Interviewer: The target is Group-specific protein from Bacillales.

Target sequence: MNFEKIVNRVTEVIYEREPFLLERFGEQGKEKCREDNHHHMKHLETAYELNQSAFFTDYAVWLAGILNKHGMKTQHLIDNFEIIQAVLADDTDTAEKTEKFNLYLAESIAVLKGEPVKGGV

Starting nanobody, numbered sequentially: QLQLVESGGGLVQAGGSLRLSCTASGRTGAMGWFRQGPGKEREFVASISWIGDSTYYADSVKGRFTISRDNAKNTLYLQMNSLKSEDTAVYYCAKGPYDFGASLYYLEDAFDVWGKGTRVTVSS

Co-folded model of the target and the binder:
């Protein structure tokens, strides 16, 4: 799995869907978006290495709380995670790691929306 | 309870160097340095991700300060070179529960444990 390729594609999709982001925040804002998504991928990898979906769902809840305090809506984080899922599904074969990442993202999106999630172990 | 203990502060002449250390008693996520000068609000200095692959700096210290970490020793470092009188402050070590990127690296809210600080005085 090539994190840099995935992160670059995720960032491009985000800016394709909301072209005013580049005009409003410039290239510096796009680079910040890329760095944030790099960290999302690193946390997905850690959850995979630990075999613990809760590591990523707890991270997502924590992150949403910080973002909300600073005027960003939880829906922005949900949208970002859905774009990661779309890029993962579009780019690669059904490797076990990719399937686990998509599961962690799906569970986190459900938690952020206030929906019930299947328990882990 | 996780604790952060800073060391390495002291008195130094302008143009000089100091290295600060911060030892954590347990596992950490991202770590950072903040500082509070006389009569000023606490401000961001530098931060580093868990594995050290992402570093961030306040504009006022870029090119002069270097943040690093040694996870085997649970220790965070700040190498401060070309020190100026405006660098005089109490320097605080902080850690977050997770790594974070460009949107959070400077926000005090992203850090949940703080050291007591170490004083750096830069004389002219």
């Amino acid at each position: 799995m090539n994190f840099e390729k995935i992160v670059n594609r995720v960032t491009e999709v985000i800016y394709e869907r909301e072209p005013f982001l580049l005009e409003r925040f410039g290239e510096q804002g796009k680079e910040k978006c890329r760095e944030d998504n790099h960290h999302h991928m690193k946390h997905l990898e850690t959850a995979y290495e630990l075999n613990q979906s809760a590591f990523f769902t707890d991270y997502a809840v924590w992150l949403a709380g910080i973002l909300n305090k600073h005027g960003m809506k939880t829906q922005h984080l949900i949208d970002n995670f859905e774009i990661i899922q779309a890029v993962l599904a579009d780019d690669t074969d059904t490797a076990e790691k990719t399937e686990k990442f998509n599961l962690y993202l799906a569970e986190s999106i459900a938690v952020l929306k206030g929906e019930p999630v299947k328990g882990g172990v | 309870q996780l604790q952060l203990v800073e060391s390495g502060g002291g008195l130094v002449q302008a143009g000089g160097s100091l290295r600060l250390s911060c030892t954590a008693s347990g596992r950490t996520g991202a770590m950072g340095w903040f500082r509070q000068g006389p009569g000023k609000e606490r401000e961001f200095v530098a931060s580093i991700s868990w594995i050290g692959d992402s570093t961030y700096y306040a504009d006022s210290v870029k090119g002069r300060f270097t943040i690093s970490r040694d996870n085997a020793k649970n220790t965070l470092y700040l190498q401060m070179n070309s020190l100026k009188s405006e660098d005089t402050a109490v320097y605080y070590c902080a850690k977050g529960p997770y790594d974070f990127g460009a949107s959070l690296y400077y926000l005090e809210d992203a850090f949940d444990v703080w050291g007591k600080g170490t004083r750096v005085t830069v004389s002219s």

Designer: Every structure and binding outcome here is computed rather than measured.

Interviewer: How does the first round go, with Y98F and A102Y in the binder's CDR3 loop?

Designer: It ties with the start in the prediction, so neither edit stays. Phe98 keeps tyrosine's contacts with target His43, Phe55, Tyr59 and Trp62, and adds Asp58. Tyr102 still touches target Lys32 but loses Glu35 and a backbone hydrogen bond to Asp36, while binder Phe100 leaves Trp62.

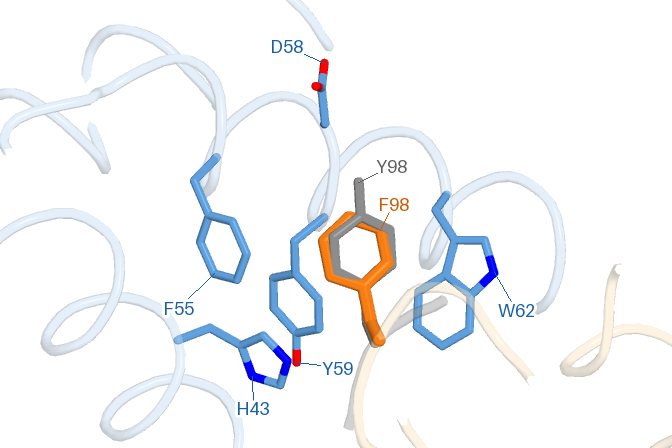
Y98F, old side chain gray and new orange, with target His43, Phe55, Asp58, Tyr59 and Trp62 in blue. Only one of the repeated predictions is pictured each time, with dashes for its possible hydrogen bonds; the description keeps to bonds found in a majority of the models.

Interviewer: What about Y98N?

Designer: It underperforms the start in silico. The variant cannot be placed reliably, but asparagine is probably too small and polar to replace a ring among the target's aromatic side chains.

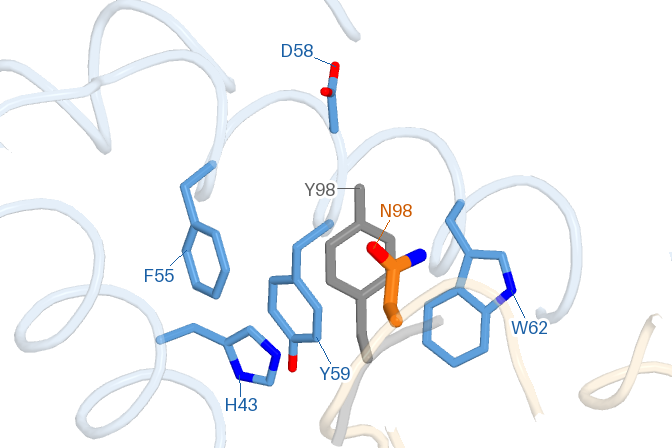
Y98N beside target His43, Phe55, Tyr59 and Trp62.

Interviewer: And S103A with L107R, further along CDR3?

Designer: Predicted affinity is lower, so the start remains the incumbent. Binder Ser103 hydrogen-bonds to target Asp36, and Leu107 rests against target His70. The new arrangement is uncertain, though a charged arginine may substitute poorly for that leucine packing.

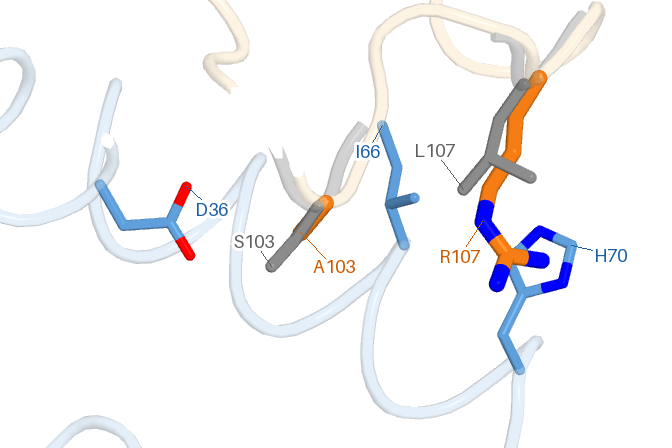
L107R and S103A with target Asp36, Ile66 and His70.

Interviewer: What happens with A30S in CDR1 and I51E in CDR2?

Designer: The pair comes out ahead in the prediction and becomes the incumbent. Ile51 only grazes target Lys42, whereas Glu51 forms a salt bridge with it. Position 30 has no lasting contact either way, and binder Phe100 loses its backbone hydrogen bond to target His39. Charge pairing is a plausible explanation, although neither edit is tested alone.

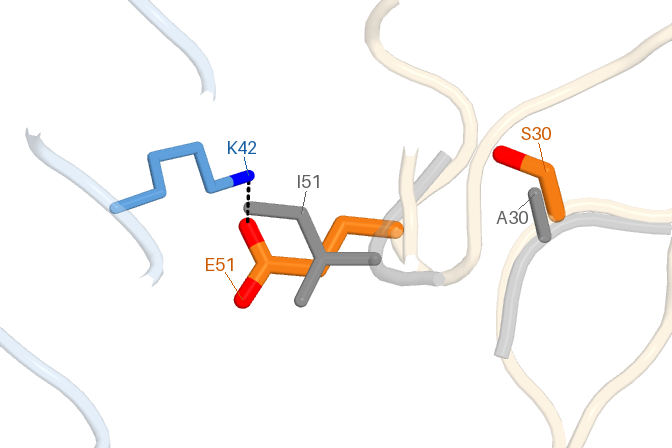
I51E and A30S with target Lys42.

Interviewer: On that background, how does Y98F fare alone?

Designer: Predicted affinity is essentially unchanged, and Tyr98 stays. Phenylalanine again keeps the aromatic contacts and adds target Asp58, suggesting that the ring matters more than its hydroxyl.

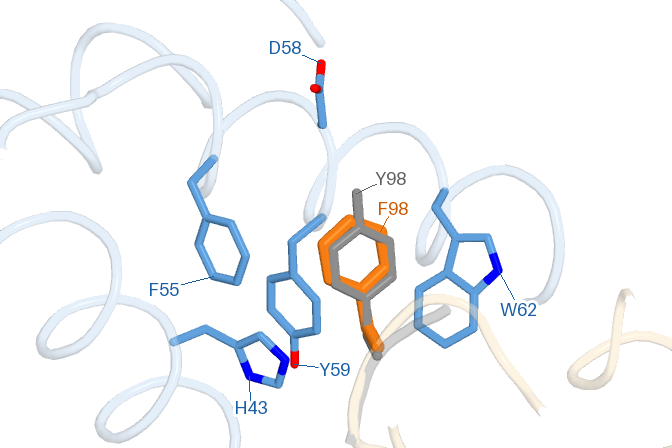
Y98F among target His43, Phe55, Asp58, Tyr59 and Trp62.

Interviewer: What does G101A do in the middle of CDR3?

Designer: It comes out behind in the prediction and is dropped. Glycine skims target Asp36 and His39, while alanine packs against Asp36. Binder Phe100 regains its backbone bond to His39, but binder Ser54 loses its hydrogen bond there. The added methyl may nudge both loops.

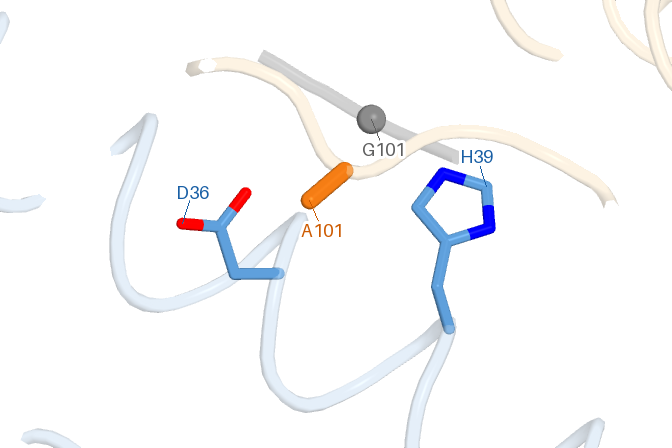
G101A near target Asp36 and His39.

Interviewer: And next door, A102P?

Designer: It draws level in silico, so the incumbent stands. Proline touches target Lys32, Glu35 and Asp36 but, lacking an amide hydrogen, loses alanine's backbone bond to Asp36. Binder Tyr56 gains a hydrogen bond to target His39, while binder Asp53 loses one to His38. These changes may cancel.

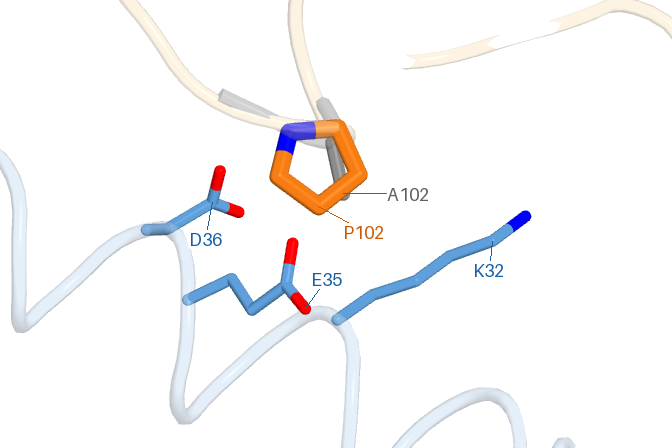
A102P with target Lys32, Glu35 and Asp36.

Interviewer: How about S103A with F111Y, both in CDR3?

Designer: This variant outperforms the incumbent in silico, and both edits carry forward. Ala103 gives up serine's side-chain hydrogen bond to target Asp36 but keeps the backbone one. Neither ring at 111 engages the target consistently, so the contacts don't explain the gain. It does cast suspicion on L107R in the earlier pairing.

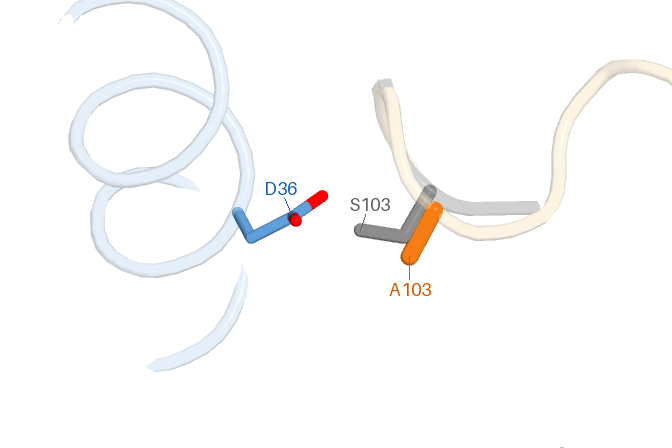
S103A beside target Asp36.

Interviewer: What comes of S54R with D99E?

Designer: Predicted affinity is much lower, and the pair is discarded. Binder Ser54 hydrogen-bonds to target His39, and binder Asp99 lies against the same histidine. Longer side chains may crowd it, but there is no dependable model of the variant, and either edit could be responsible.

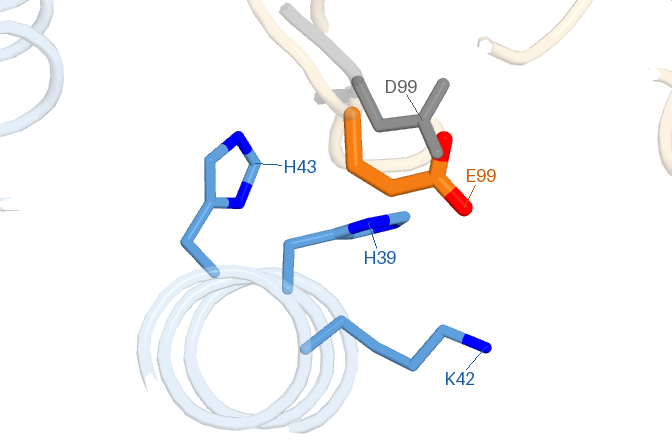
D99E with target His39, Lys42 and His43.

Interviewer: And G96S, near the beginning of CDR3?

Designer: Predicted affinity is higher, making this the new incumbent. Glycine has no stable target contact, whereas serine brushes Trp62, and binder Phe100 recovers its backbone bond to target His39. With so little direct contact, serine may act by steadying the loop.

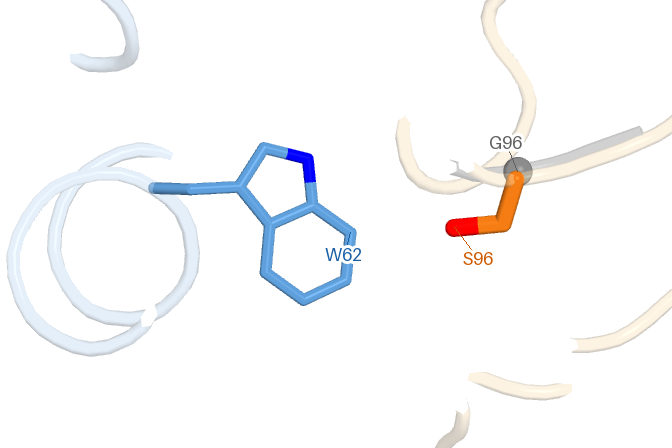
G96S near target Trp62.

Interviewer: What about S96F together with D109I?

Designer: It falls far behind in the prediction, so the incumbent holds. The variant's placement is unresolved. Isoleucine cannot reproduce Asp109's side-chain hydrogen bond to target His70, and phenylalanine may be too bulky where serine just reaches Trp62.

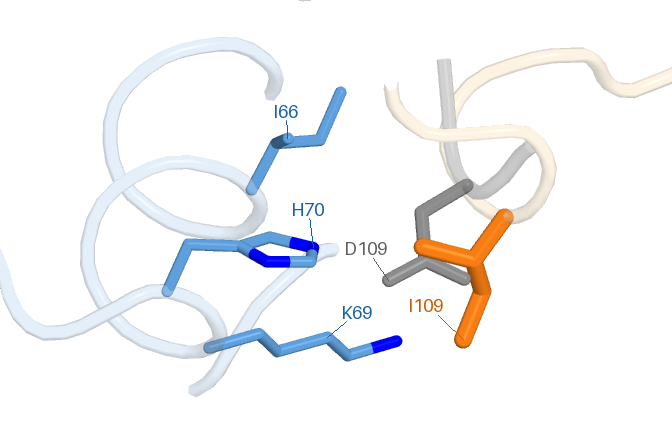
D109I, overlaid on the incumbent's pose, with target Ile66, Lys69 and His70.

Interviewer: How does the round with W50S and Y98F turn out?

Designer: The prediction is roughly even, and neither edit is kept. At 50 in CDR2, neither tryptophan nor serine holds a target contact, which may explain the tolerance. Phe98 once more preserves the aromatic packing and adds target Asp58.

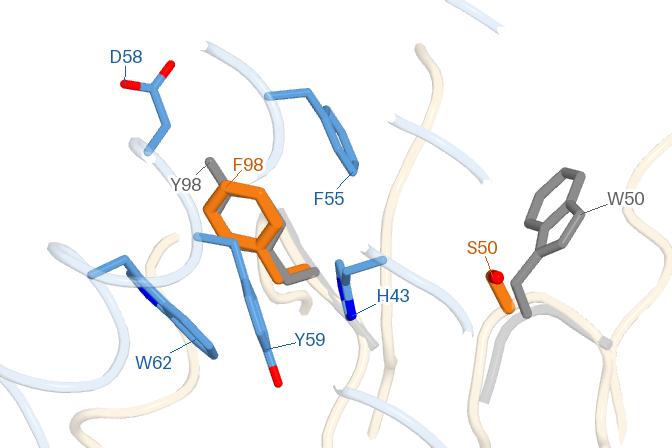
Y98F and W50S with target His43, Phe55, Asp58, Tyr59 and Trp62.

Interviewer: And Y98H?

Designer: It about matches the incumbent in silico, so tyrosine remains. Histidine loses target Phe55, keeps His43, Tyr59 and Trp62, and adds a hydrogen bond to His43. That bond may compensate for the smaller ring.

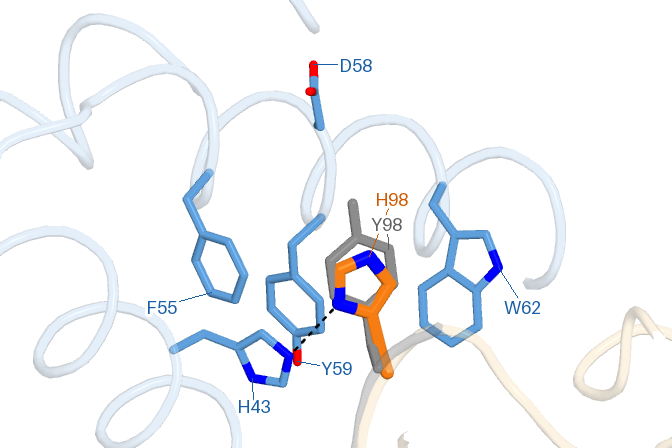
Y98H among target His43, Phe55, Tyr59 and Trp62.

Interviewer: What happens on either side of it, with P97V and D99I?

Designer: The pair underperforms badly in silico and is set aside. In the incumbent, Pro97 sits against target Trp62 and Asp99 against target His39. No trustworthy pose emerges for the variant, but two beta-branched residues could distort the loop, and they remove both proline's rigidity and aspartate's charge.

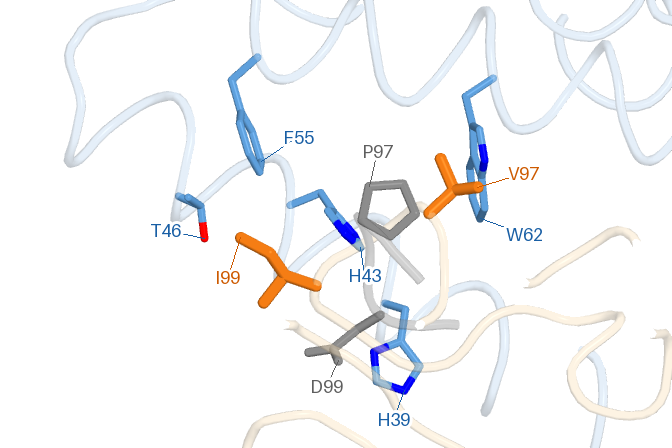
D99I and P97V, overlaid on the incumbent's pose, with target His39, His43 and Trp62.

Interviewer: How about E51A with D109Y?

Designer: Predicted affinity is far lower, leaving the incumbent in place. Ala51 loses the salt bridge to target Lys42. Tyr109 trades the hydrogen bond to target His70 for packing against Ile66 and Lys69. That packing apparently cannot replace the polar links, though the two losses cannot be separated.

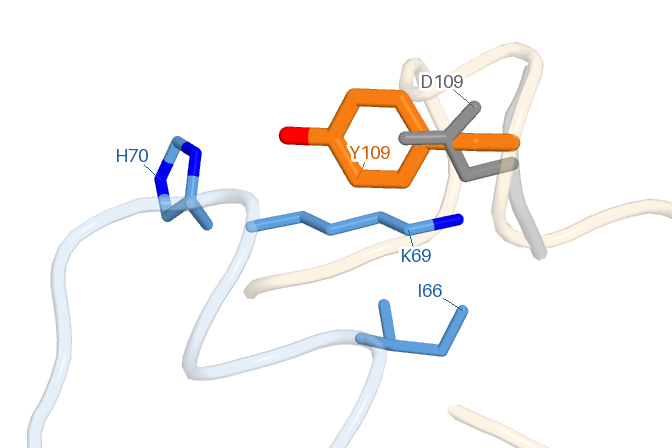
D109Y with target Ile66, Lys69 and His70.

Interviewer: And D53G with L107F?

Designer: It comes out behind in the prediction and is not kept. Gly53 loses aspartate's hydrogen bond to target His38 and salt bridge to Lys42. Binder Glu51 picks up His38 but also lets go of Lys42. Phe107 keeps target His70 and adds Met72, and binder Asp109 gains packing against His70. Leaving the lysine unpaired probably outweighs these additions.

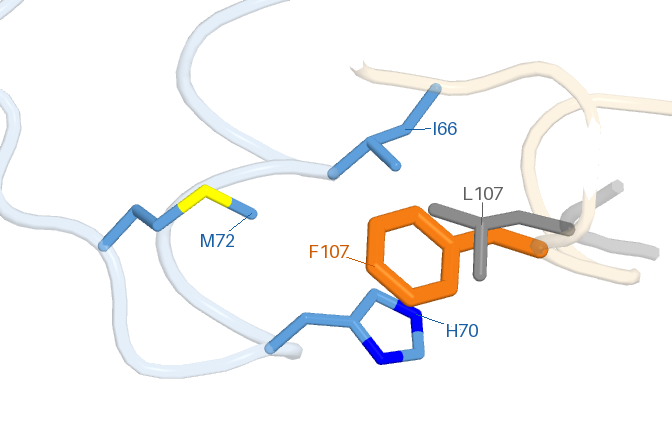
L107F with target Ile66, His70 and Met72.

Interviewer: Which design ranks highest overall?

Designer: The one carrying A30S, I51E, G96S, S103A and F111Y. Its interface is confidently modelled, and its predicted affinity is far higher than the start's.

Final sequence: QLQLVESGGGLVQAGGSLRLSCTASGRTGSMGWFRQGPGKEREFVASISWEGDSTYYADSVKGRFTISRDNAKNTLYLQMNSLKSEDTAVYYCAKSPYDFGAALYYLEDAYDVWGKGTRVTVSS

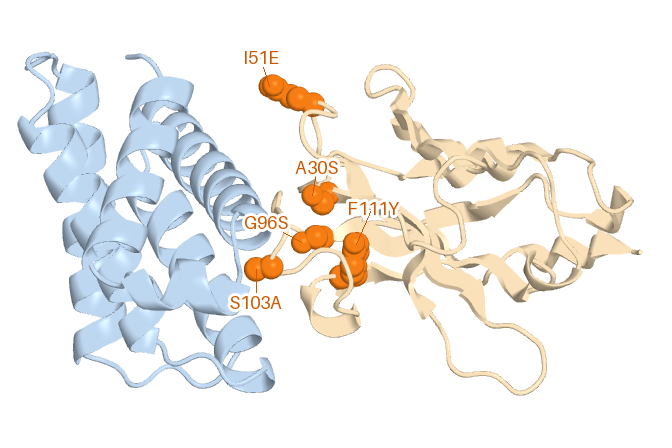
The final complex, target pale blue and binder pale orange, with side chains that differ from the start as orange spheres.

Interviewer: What does this target want from a binder?

Designer: On this helical surface, the predictions favor acidic residues at binder positions 51 and 53, facing target Lys42. They favor a ring at binder 98 for the target's aromatic cluster: tyrosine, phenylalanine and histidine score alike, while asparagine trails. Binder Pro97 and Leu104 add packing against target Trp62.

Near target Asp36 and His39, the favored binder residues are compact: Ser54, Asp99, Gly101 and Ala103, with backbone hydrogen bonds from positions 100, 102 and 103. Serine is preferred over glycine at binder 96, and binder Leu107 and Asp109 meet target His70 with packing and a hydrogen bond.

The predictions argue against leaving target Lys42 unpaired, adding bulk around target His39, or putting hydrophobic residues at binder 99 and 109, although these warnings rest mostly on paired edits.